Changing a nanobody against the phosphohistidine phosphatase SixA

The target was SixA from Ectothiorhodospiraceae, an enzyme of a family that removes phosphate from histidine residues in proteins. The binder was a nanobody, a single antibody domain with three binding loops (CDR1, CDR2 and CDR3) on a supporting framework. Residues are numbered sequentially along each chain, not by an antibody scheme.

Target sequence, which may cover one domain of the protein: MKELLIIRHAKSSWYNPHLNDKERPLAPRGEKAAPMMAQRLVQRGAIPQLIVTSEAVRAQQTARLMAAAMGLDDQLIVLDKRLYNAGPAEWLEIIRDQPDTYQRIALIGHNPAIEETARSLFSLQVAKVPTAAVITVRFGCDRWVQVDPKWSEVVGFDYPKRRG

Starting nanobody: QVQLVESGGGLVQAGGSLRLSCAASGFTFSTYPMWWYRQAPGKEREWVAAITSSGSSTWYADSVKGRFTISRDNAKNTVYLQMNSLKPEDTAVYYCNVLATSSSGRVRDYWGQGTQVTVSA

Folding the sequences together gives this model.
């Protein structure tokens, strides 16, 4: 059994218009939302063993704040540059490349790729995937390389404002 | 040219206290969260504490929770680590850290030179 947490980075800042896109940090709302969503993962016993993030500042800050809020050392955080621009096919390649020692892995990335991947690979029909959202997908396989979207089940979709 | 300069380390007896400072320059300090790490001899660098850009929220590794306090003064571009009830296990080089983008557009960690903390039994 393998479980994937698909996470859209938390709200980013446009305060400094001179920053390149990869440079944009989290906004204060994003700094608040990422720890809150991590606490919800702790409460339901869904702590990831590995966090894979794009290289964008906002994605890495999301990963580090989530790890901090879970009381985890950030050694569980690794970069995968493909996550910055990946489409659904490359998302599947990234998922299949993951080490089999971990049963629950988080991938932190960006829209529109996350919305496209959720819809086209995992049949999640939602109007939007907000910042800091967590989509939980379960696979009935023992190896990440064996992941097949046909044998996947979305078991959760959560985001900061879901509970008003 | 992001620069982080730690200070305030030294030799202290177990049970004592030290306050570390990290002076930051070369970026808009008040818009970035900040981190403290440490590295003991022969060990990997480990996370110690984190603080939001405004200072409104803080987090700690289990090994220091209740004894260490991270804080920041955005007017002075400085992040602090107050270390109380020090133990020999706290002996390490302490580093402050920010995750930002270099002038070349690469996202990277910036580290200070570190400050040595030695806790004698």
């Amino acid at each position: 059994m393998k479980e994937l947490l698909i996470i859209r980075h938390a709200k980013s800042s446009w305060y400094n218009p001179h920053l390149n896109d990869k440079e944009r940090p989290l906004a204060p709302r994003g700094e608040k939302a990422a720890p809150m969503m991590a606490q919800r993962l702790v409460q339901r016993g869904a702590i990831p063993q590995l966090i894979v993030t794009s290289e964008a500042v906002r994605a890495q800050q999301t990963a580090r704040l989530m790890a901090a809020a879970m009381g985890l050392d950030d050694q569980l955080i690794v970069l995968d540059k493909r996550l910055y621009n990946a489409g659904p096919a490359e998302w599947l390649e990234i998922i299949r490349d993951q080490p089999d020692t971990y049963q629950r892995i988080a991938l932190i990335g960006h829209n529109p790729a996350i919305e496209e991947t959720a819809r086209s690979l995992f049949s999640l029909q939602v109007a939007k995937v907000p910042t800091a959202a967590v989509i939980t997908v379960r696979f009935g396989c023992d190896r990440w390389v064996q992941v097949d979207p046909k044998w996947s089940e979305v078991v959760g979709f959560d985001y900061p404002k879901r509970r008003g | 040219q992001v620069q982080l300069v730690e200070s305030g380390g030294g030799l202290v007896q177990a049970g004592g206290s030290l306050r570390l400072s990290c002076a930051a320059s070369g970026f808009t300090f008040s818009t970035y969260p900040m981190w403290w790490y440490r590295q003991a001899p022969g060990k990997e660098r480990e996370w110690v504490a984190a603080i939001t850009s405004s200072g409104s929220s803080t987090w700690y590794a289990d090994s220091v929770k209740g004894r260490f306090t991270i804080s920041r003064d955005n007017a002075k571009n400085t992040v602090y680590l107050q270390m109380n009830s020090l133990k020999p296990e706290d002996t390490a080089v302490y580093y402050c850290n920010v995750l930002a983008t270099s002038s070349s557009g690469r996202v990277r960690d910036y580290w200070g030179q570190g400050t040595q903390v030695t806790v004698s039994a």

The site spanned helices and neighboring loops of the target. It combined charged residues, including Glu23, Glu31, Arg64 and Asp74, with a nonpolar patch formed by Pro35, Leu65, Ala68 and Ala69. In the starting design, the nanobody's CDR1 and CDR2 met the target around Glu31 and this patch, CDR3 lay along Val57, Gln60 and Arg64, and the framework reached the stretch from Gly71 to Gln75.

All structures and statements about binding here are predictions drawn from a computed model of the interface, not measurements. Each round was built on the best design so far and compared with it.

Round 1. The change Thr101→Trp in CDR3 left predicted binding about the same. Threonine had rested against the target's Glu23, and the much larger tryptophan did likewise. Small additions appeared elsewhere, including a hydrogen bond from the binder's Glu44 to the target's Gln75, but brought no net benefit. The position seemed to have room for bulk without rewarding it, and the starting design was retained.

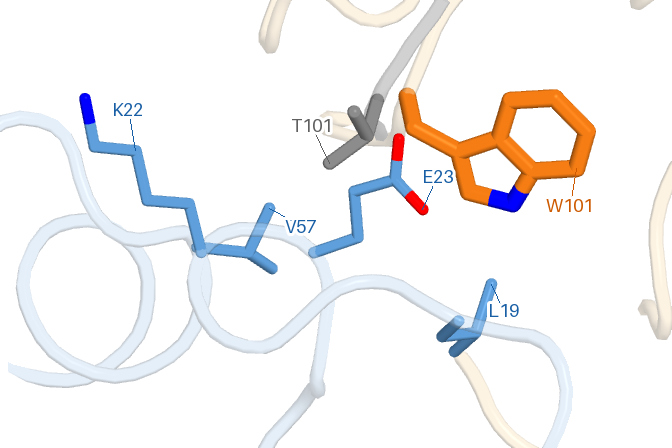
Thr101→Trp beside the target's Leu19, Lys22, Glu23 and Val57, with the old side chain in gray, the new one in orange and target residues in blue. Only one of the repeated predictions is pictured each time, with dashes for its possible hydrogen bonds; the discussion ignores those that don't recur across predictions.

Round 2. With Thr52→Arg in CDR2 and Asp109→Trp in CDR3, the design scored far below the starting nanobody, and the model could not place it reliably on the target. Thr52 had only grazed the target's Glu31, while Asp109 had formed a salt bridge with the target's Arg64. Trading that charge pair for a bulky ring was a plausible cost, but the long arginine might also have fitted poorly. The two effects could not be separated, and both changes were dropped.

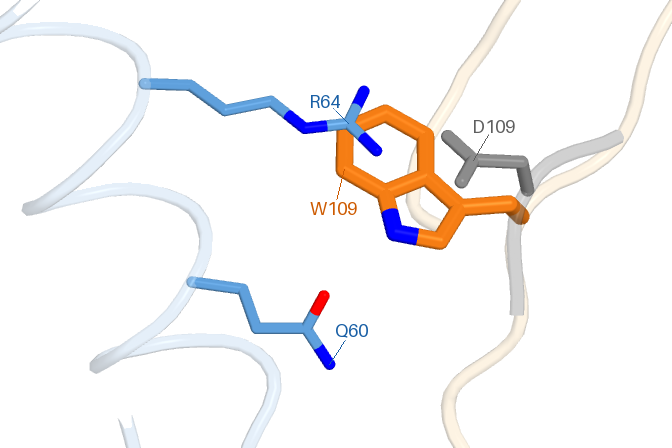
Asp109→Trp near the target's Gln60 and Arg64, with the variant laid onto the earlier design's pose.

Round 3. Asp109→Ala, made alone, had a large negative predicted effect and left no dependable binding pose. Alanine keeps only a methyl group where aspartate had offered a carboxylate to the target's Arg64. The result suggested that position 109 needed a side chain able to reach and engage that arginine. Asp109 stayed.

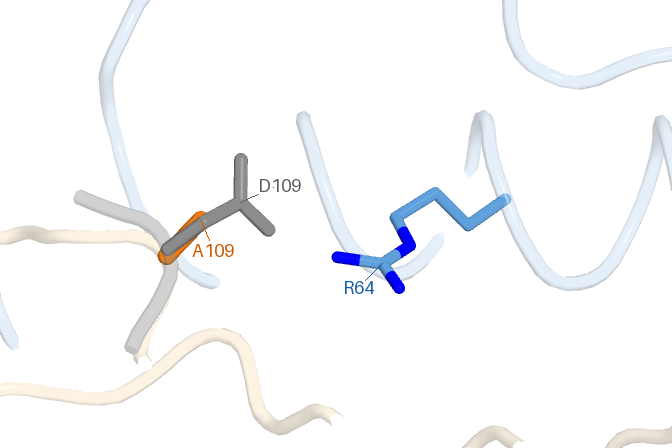
Asp109→Ala beside the target's Arg64.

Round 4. After Leu99→Gly in CDR3, the nanobody was far less likely to bind, by the model. Leucine had packed against the target's Gln60, whereas the glycine variant had no trustworthy placement. Glycine removes the side chain and makes the backbone more flexible, so either lost packing or a looser loop could have been responsible. The leucine was kept.

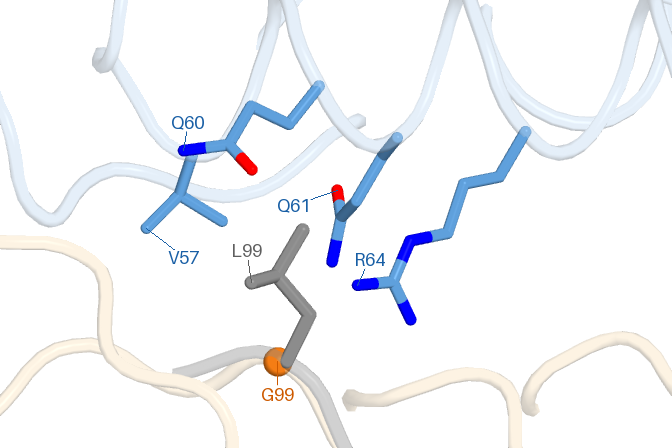
Leu99→Gly near the target's Val57, Gln60, Gln61 and Arg64, with the variant superimposed on the earlier design's pose.

Round 5. Trp59→Phe in CDR2, together with Ser102→Gly in CDR3, outperformed the starting design in silico by a wide margin. Tryptophan had covered the target's Pro35, Leu65, Ala68 and Ala69, and phenylalanine kept that packing except at Leu65. Position 102 made no consistent contact before or after, while the binder's Glu44 gained a hydrogen bond to the target's Gln75. The smaller ring may have sat more comfortably on the nonpolar patch, or glycine may have relaxed CDR3, but the contacts alone did not explain so large a gain. The pair was carried forward as the best design so far.

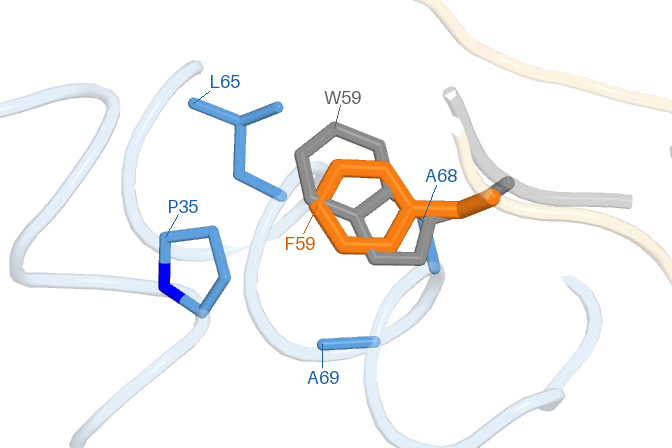
Trp59→Phe against the target's Pro35, Leu65, Ala68 and Ala69.

Round 6. Combining Thr52→Tyr with Leu99→Asp made predicted binding far weaker, with no reliable pose to inspect. Thr52 had by then been packing against the target's Glu31, and Leu99 against its Gln60. Tyrosine may have crowded the first spot, and aspartate put a short, charged group where a nonpolar one had lain. Burying a charge is costly unless a partner is well placed, though either change could have caused the decline. Neither was adopted.

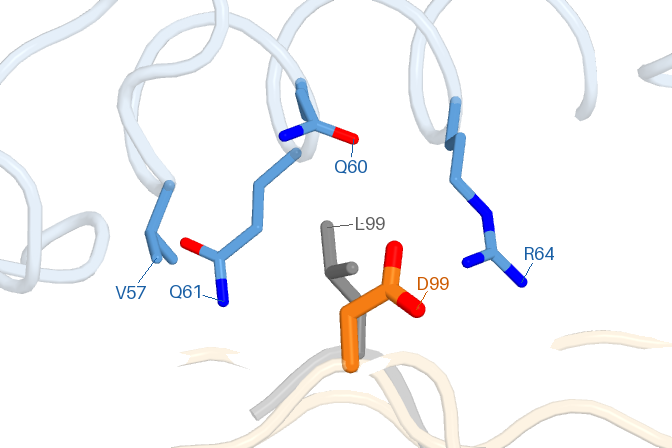
Leu99→Asp near the target's Val57, Gln60, Gln61 and Arg64, with the variant overlaid on the earlier design's pose.

Round 7. The pairing of Phe59→Tyr and Asp109→Trp scored far below the best design so far and could not be positioned with confidence. Tyrosine added a polar hydroxyl to the ring that had lain on the target's Pro35, Ala68 and Ala69, while tryptophan again removed the salt bridge to its Arg64. Trp109 was shared with round 2, which made it the natural suspect, but it was never tested alone. The round therefore said little about Tyr59, and both changes were discarded.

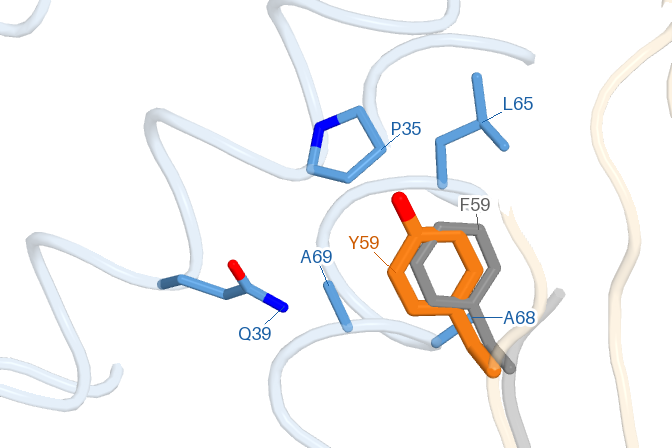
Phe59→Tyr near the target's Pro35, Gln39, Leu65, Ala68 and Ala69.

Round 8. For Thr52→Ile and Val107→Ile together, the predicted effect was positive. Thr52 had packed on the target's Glu31, and isoleucine extended that contact to Lys32. In CDR3, Ile107 lay against the target's Glu23 and Val57, as valine had. Glutamate and lysine have hydrocarbon stems beneath their charged tips, so a modestly larger nonpolar side chain can pack against them. That offered a likely explanation, although neither change could take sole credit. Both entered the best design so far.

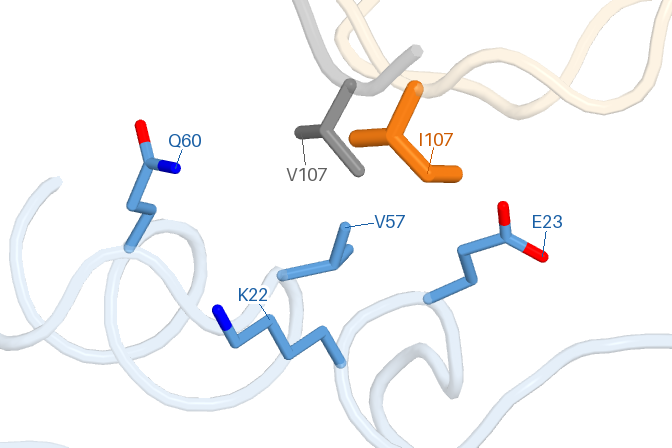
Val107→Ile among the target's Lys22, Glu23, Val57 and Gln60.

Round 9. Asp109→Met scored about level with the best design so far. The salt bridge to the target's Arg64 disappeared, and methionine packed against the arginine instead. This refined the lesson of round 3, because a negative charge was evidently not essential here. A flexible side chain long enough to lie along Arg64 seemed able to substitute where alanine could not. With nothing gained, aspartate remained.

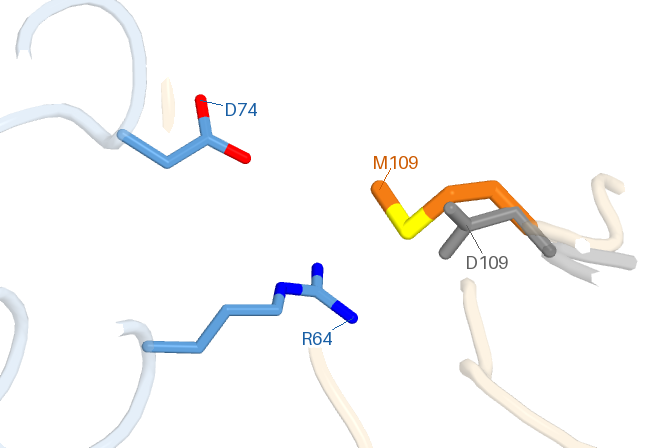
Asp109→Met near the target's Arg64 and Asp74.

Round 10. A variant carrying Ile52→Thr and Ser54→Gly, both in CDR2, underperformed in silico. Returning to threonine preserved packing on the target's Glu31 but gave up Lys32. Position 54 only brushed Glu31 as either serine or glycine, and the framework's Trp47 lost its packing on the target's Asp73. The result agreed with a useful role for Ile52, though added flexibility from glycine might also have hurt. Ile52 and Ser54 were retained.

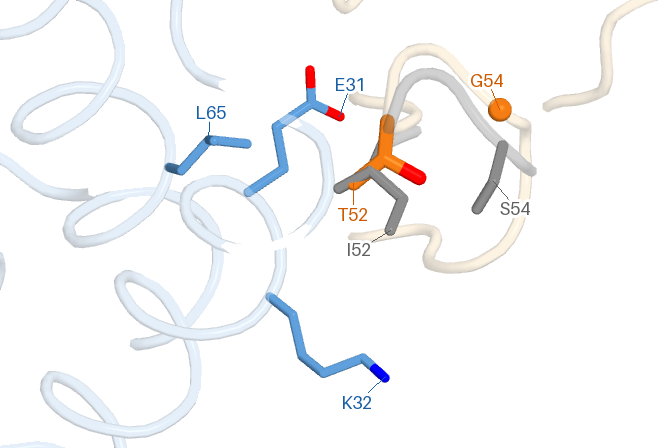
Ile52→Thr and Ser54→Gly near the target's Glu31, Lys32 and Leu65.

Round 11. Thr31→Met in CDR1 made predicted binding stronger. Threonine had made only glancing contact with the target's Glu31, whereas the longer methionine packed on Tyr15 in a target loop. The binder's neighboring Tyr32 also gained a hydrogen bond to Tyr15. Methionine's flexible, sulfur-containing chain suits aromatic rings, and it probably helped settle CDR1 against this edge of the site. The variant became the best design so far.

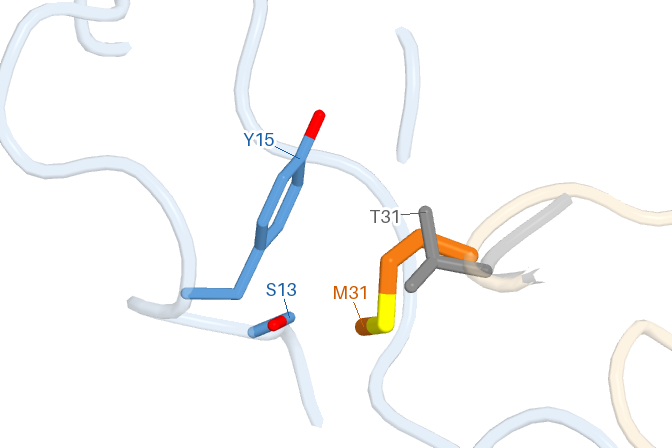
Thr31→Met beside the target's Ser13 and Tyr15.

Round 12. Pro33→Ala in CDR1, joined by Leu99→Asp, left the design much less likely to bind, by the model, and no convincing pose emerged. Proline had packed on the target's Glu31, and leucine by this stage lay across its Val57, Gln60 and Arg64. Aspartate might have been expected to pair with that arginine, yet both designs containing Asp99 fared badly. Lost nonpolar packing was a reasonable inference, though removing the rigid proline could have contributed. Both changes were set aside.

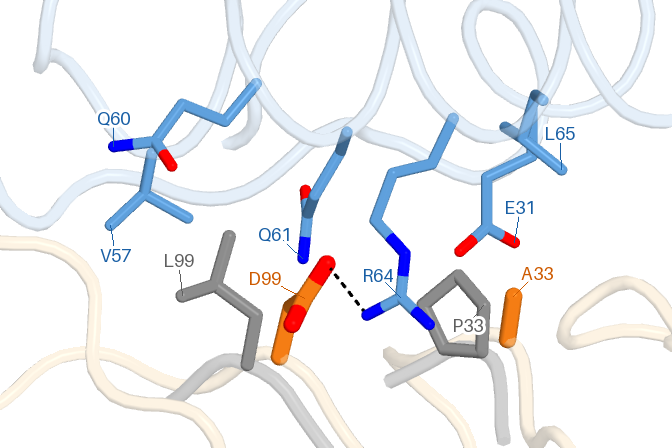
Leu99→Asp and Pro33→Ala with the target's Glu31, Val57, Gln60, Gln61, Arg64 and Leu65.

Round 13. The predicted effect of Thr28→Val in CDR1 was neutral. Threonine had been packing on the target's Tyr15, and valine did the same. The two residues have nearly the same shape, with a methyl group replacing the hydroxyl, so shape seemed to matter more than polarity in this contact. Thr28 stayed in place.

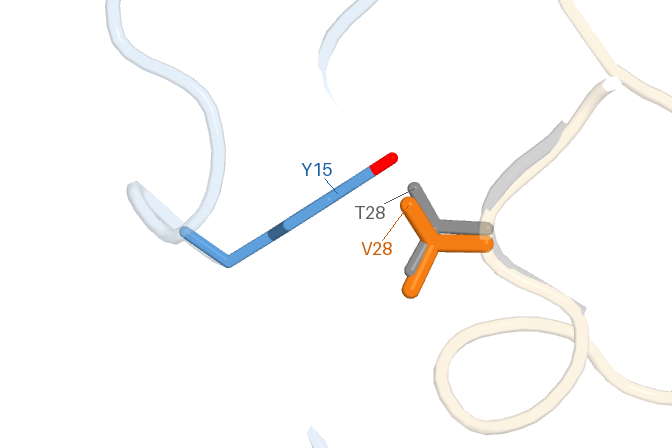
Thr28→Val next to the target's Tyr15.

Round 14. With Met31→Asp, the nanobody scored below the best design so far. Methionine's packing on the target's Tyr15 gave way to faint contacts with Tyr15, Leu26 and Glu31. The binder's Thr28 also lost its packing on Tyr15, and its Tyr32 lost the hydrogen bond to that residue. Aspartate is short and charged, a poor match for an aromatic face and possibly repelled by the target's Glu31. This supported the reading of round 11, and methionine was kept.

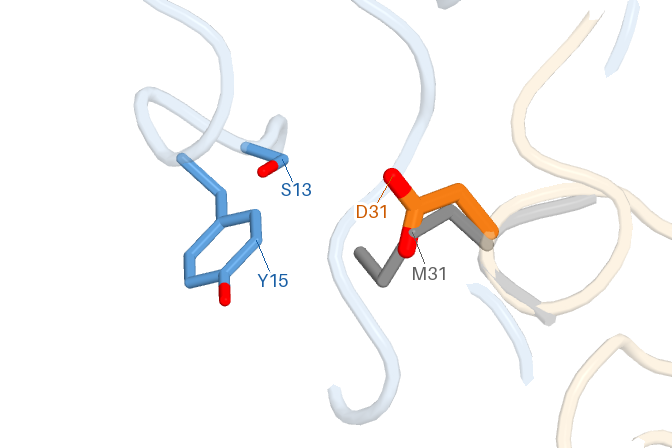
Met31→Asp beside the target's Ser13 and Tyr15.

Round 15. Trp35→Tyr in CDR1 and Ser56→Asp in CDR2 together left predicted binding essentially unchanged. Tryptophan had covered the target's Arg64, Leu65 and Ala68, while the smaller tyrosine held only Arg64. Meanwhile, Asp56 formed a salt bridge with the target's Lys32, which serine had scarcely reached. The new charge pair may have offset the lost packing, or both changes may have mattered little. Neither was carried forward.

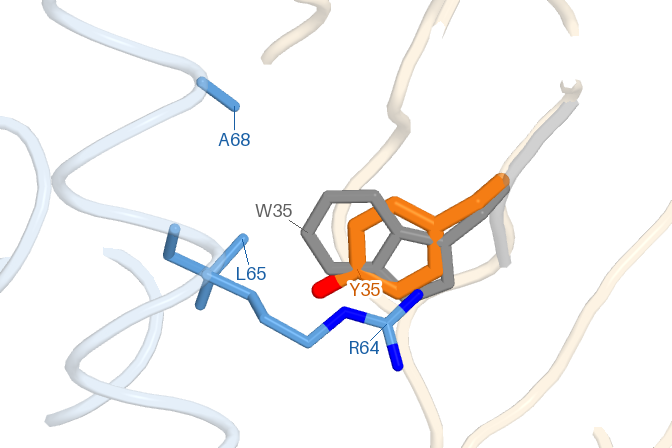
Trp35→Tyr against the target's Arg64, Leu65 and Ala68.

Round 16. The design with Ser53→Arg in CDR2 and Leu99→Met underperformed greatly in silico. Serine had hydrogen-bonded to the target's Glu31. Arginine kept the backbone hydrogen bond, formed a salt bridge with Glu31 and packed against both it and the target's Pro28. The binder's Arg106 also paired with the target's Glu23, and its Tyr37 gained a hydrogen bond to Arg64. However, Met99 only skimmed the surface that leucine had covered, and CDR1 lost Thr28's packing on the target's Tyr15 along with Tyr32's contacts to Tyr15 and Pro25. The new polar contacts apparently could not make up for these losses, and both changes were dropped.

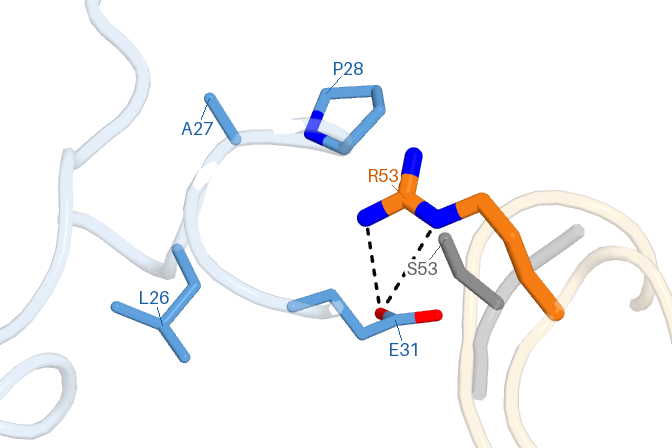
Ser53→Arg near the target's Leu26, Ala27, Pro28 and Glu31.

Round 17. Leu99→Met on its own gave weaker predicted binding. Leucine had packed on the target's Val57, Gln60 and Arg64, but methionine held only Gln60. The binder's Tyr37 gained a hydrogen bond to Arg64 and its Thr101 reached the target's Leu19, yet Thr28 and Tyr32 again let go of the target's Tyr15. Leucine's branched shape seemed to matter as well as its nonpolar character. The decline was milder than in round 16, suggesting that Arg53 had added a cost there despite its salt bridge. Leu99 remained.

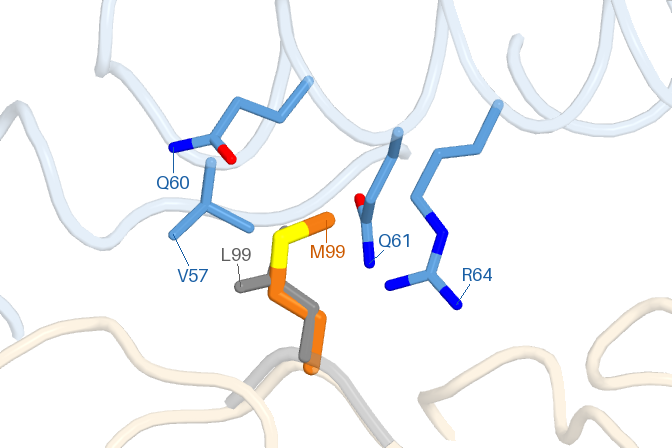
Leu99→Met among the target's Val57, Gln60, Gln61 and Arg64.

The best design overall was the one from round 11, carrying Thr31→Met, Thr52→Ile, Trp59→Phe, Ser102→Gly and Val107→Ile. Its predicted binding was far stronger than the starting nanobody's, and its interface was modeled with confidence.

Final nanobody: QVQLVESGGGLVQAGGSLRLSCAASGFTFSMYPMWWYRQAPGKEREWVAAIISSGSSTFYADSVKGRFTISRDNAKNTVYLQMNSLKPEDTAVYYCNVLATGSSGRIRDYWGQGTQVTVSA

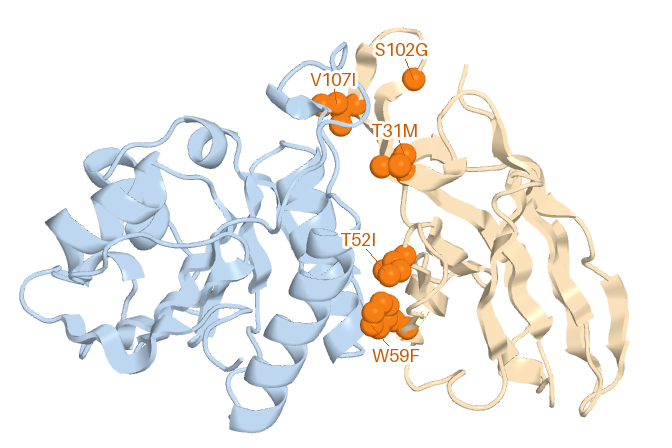
The whole final complex, with the target in pale blue, the nanobody in pale orange and the side chains that differ from the start as orange spheres.

For this target, the predictions favored a binder that closely covered Arg64 and its surroundings. That meant a branched, nonpolar leucine at position 99 and a residue at 109 that engaged the arginine, either by charge as aspartate or by packing as methionine. The binder's Trp35 and Asn97 completed that cluster.

Around it, the favored design placed methionine at 31 against the target's Tyr15, isoleucine at 52 along Glu31 and Lys32, phenylalanine at 59 on the nonpolar patch, and isoleucine at 107 against Lys22, Glu23 and Val57. Of these gains, only Met31 was isolated, and Phe59 arrived together with Gly102. The binder's Ser53 supplied hydrogen bonds to Glu31, while framework residues Tyr37, Glu44, Arg45 and Trp47 held the target from Ala68 to Gln75, although these framework positions were never varied.

The predictions argued against glycine or methionine at 99, alanine at 109 and aspartate at 31. With less certainty, since they appeared only in pairs, they also disfavored Asp99, Trp109, Arg53 and large residues at 52. Overall, they favored well-fitted, medium-sized nonpolar side chains over extra bulk or added charge pairs.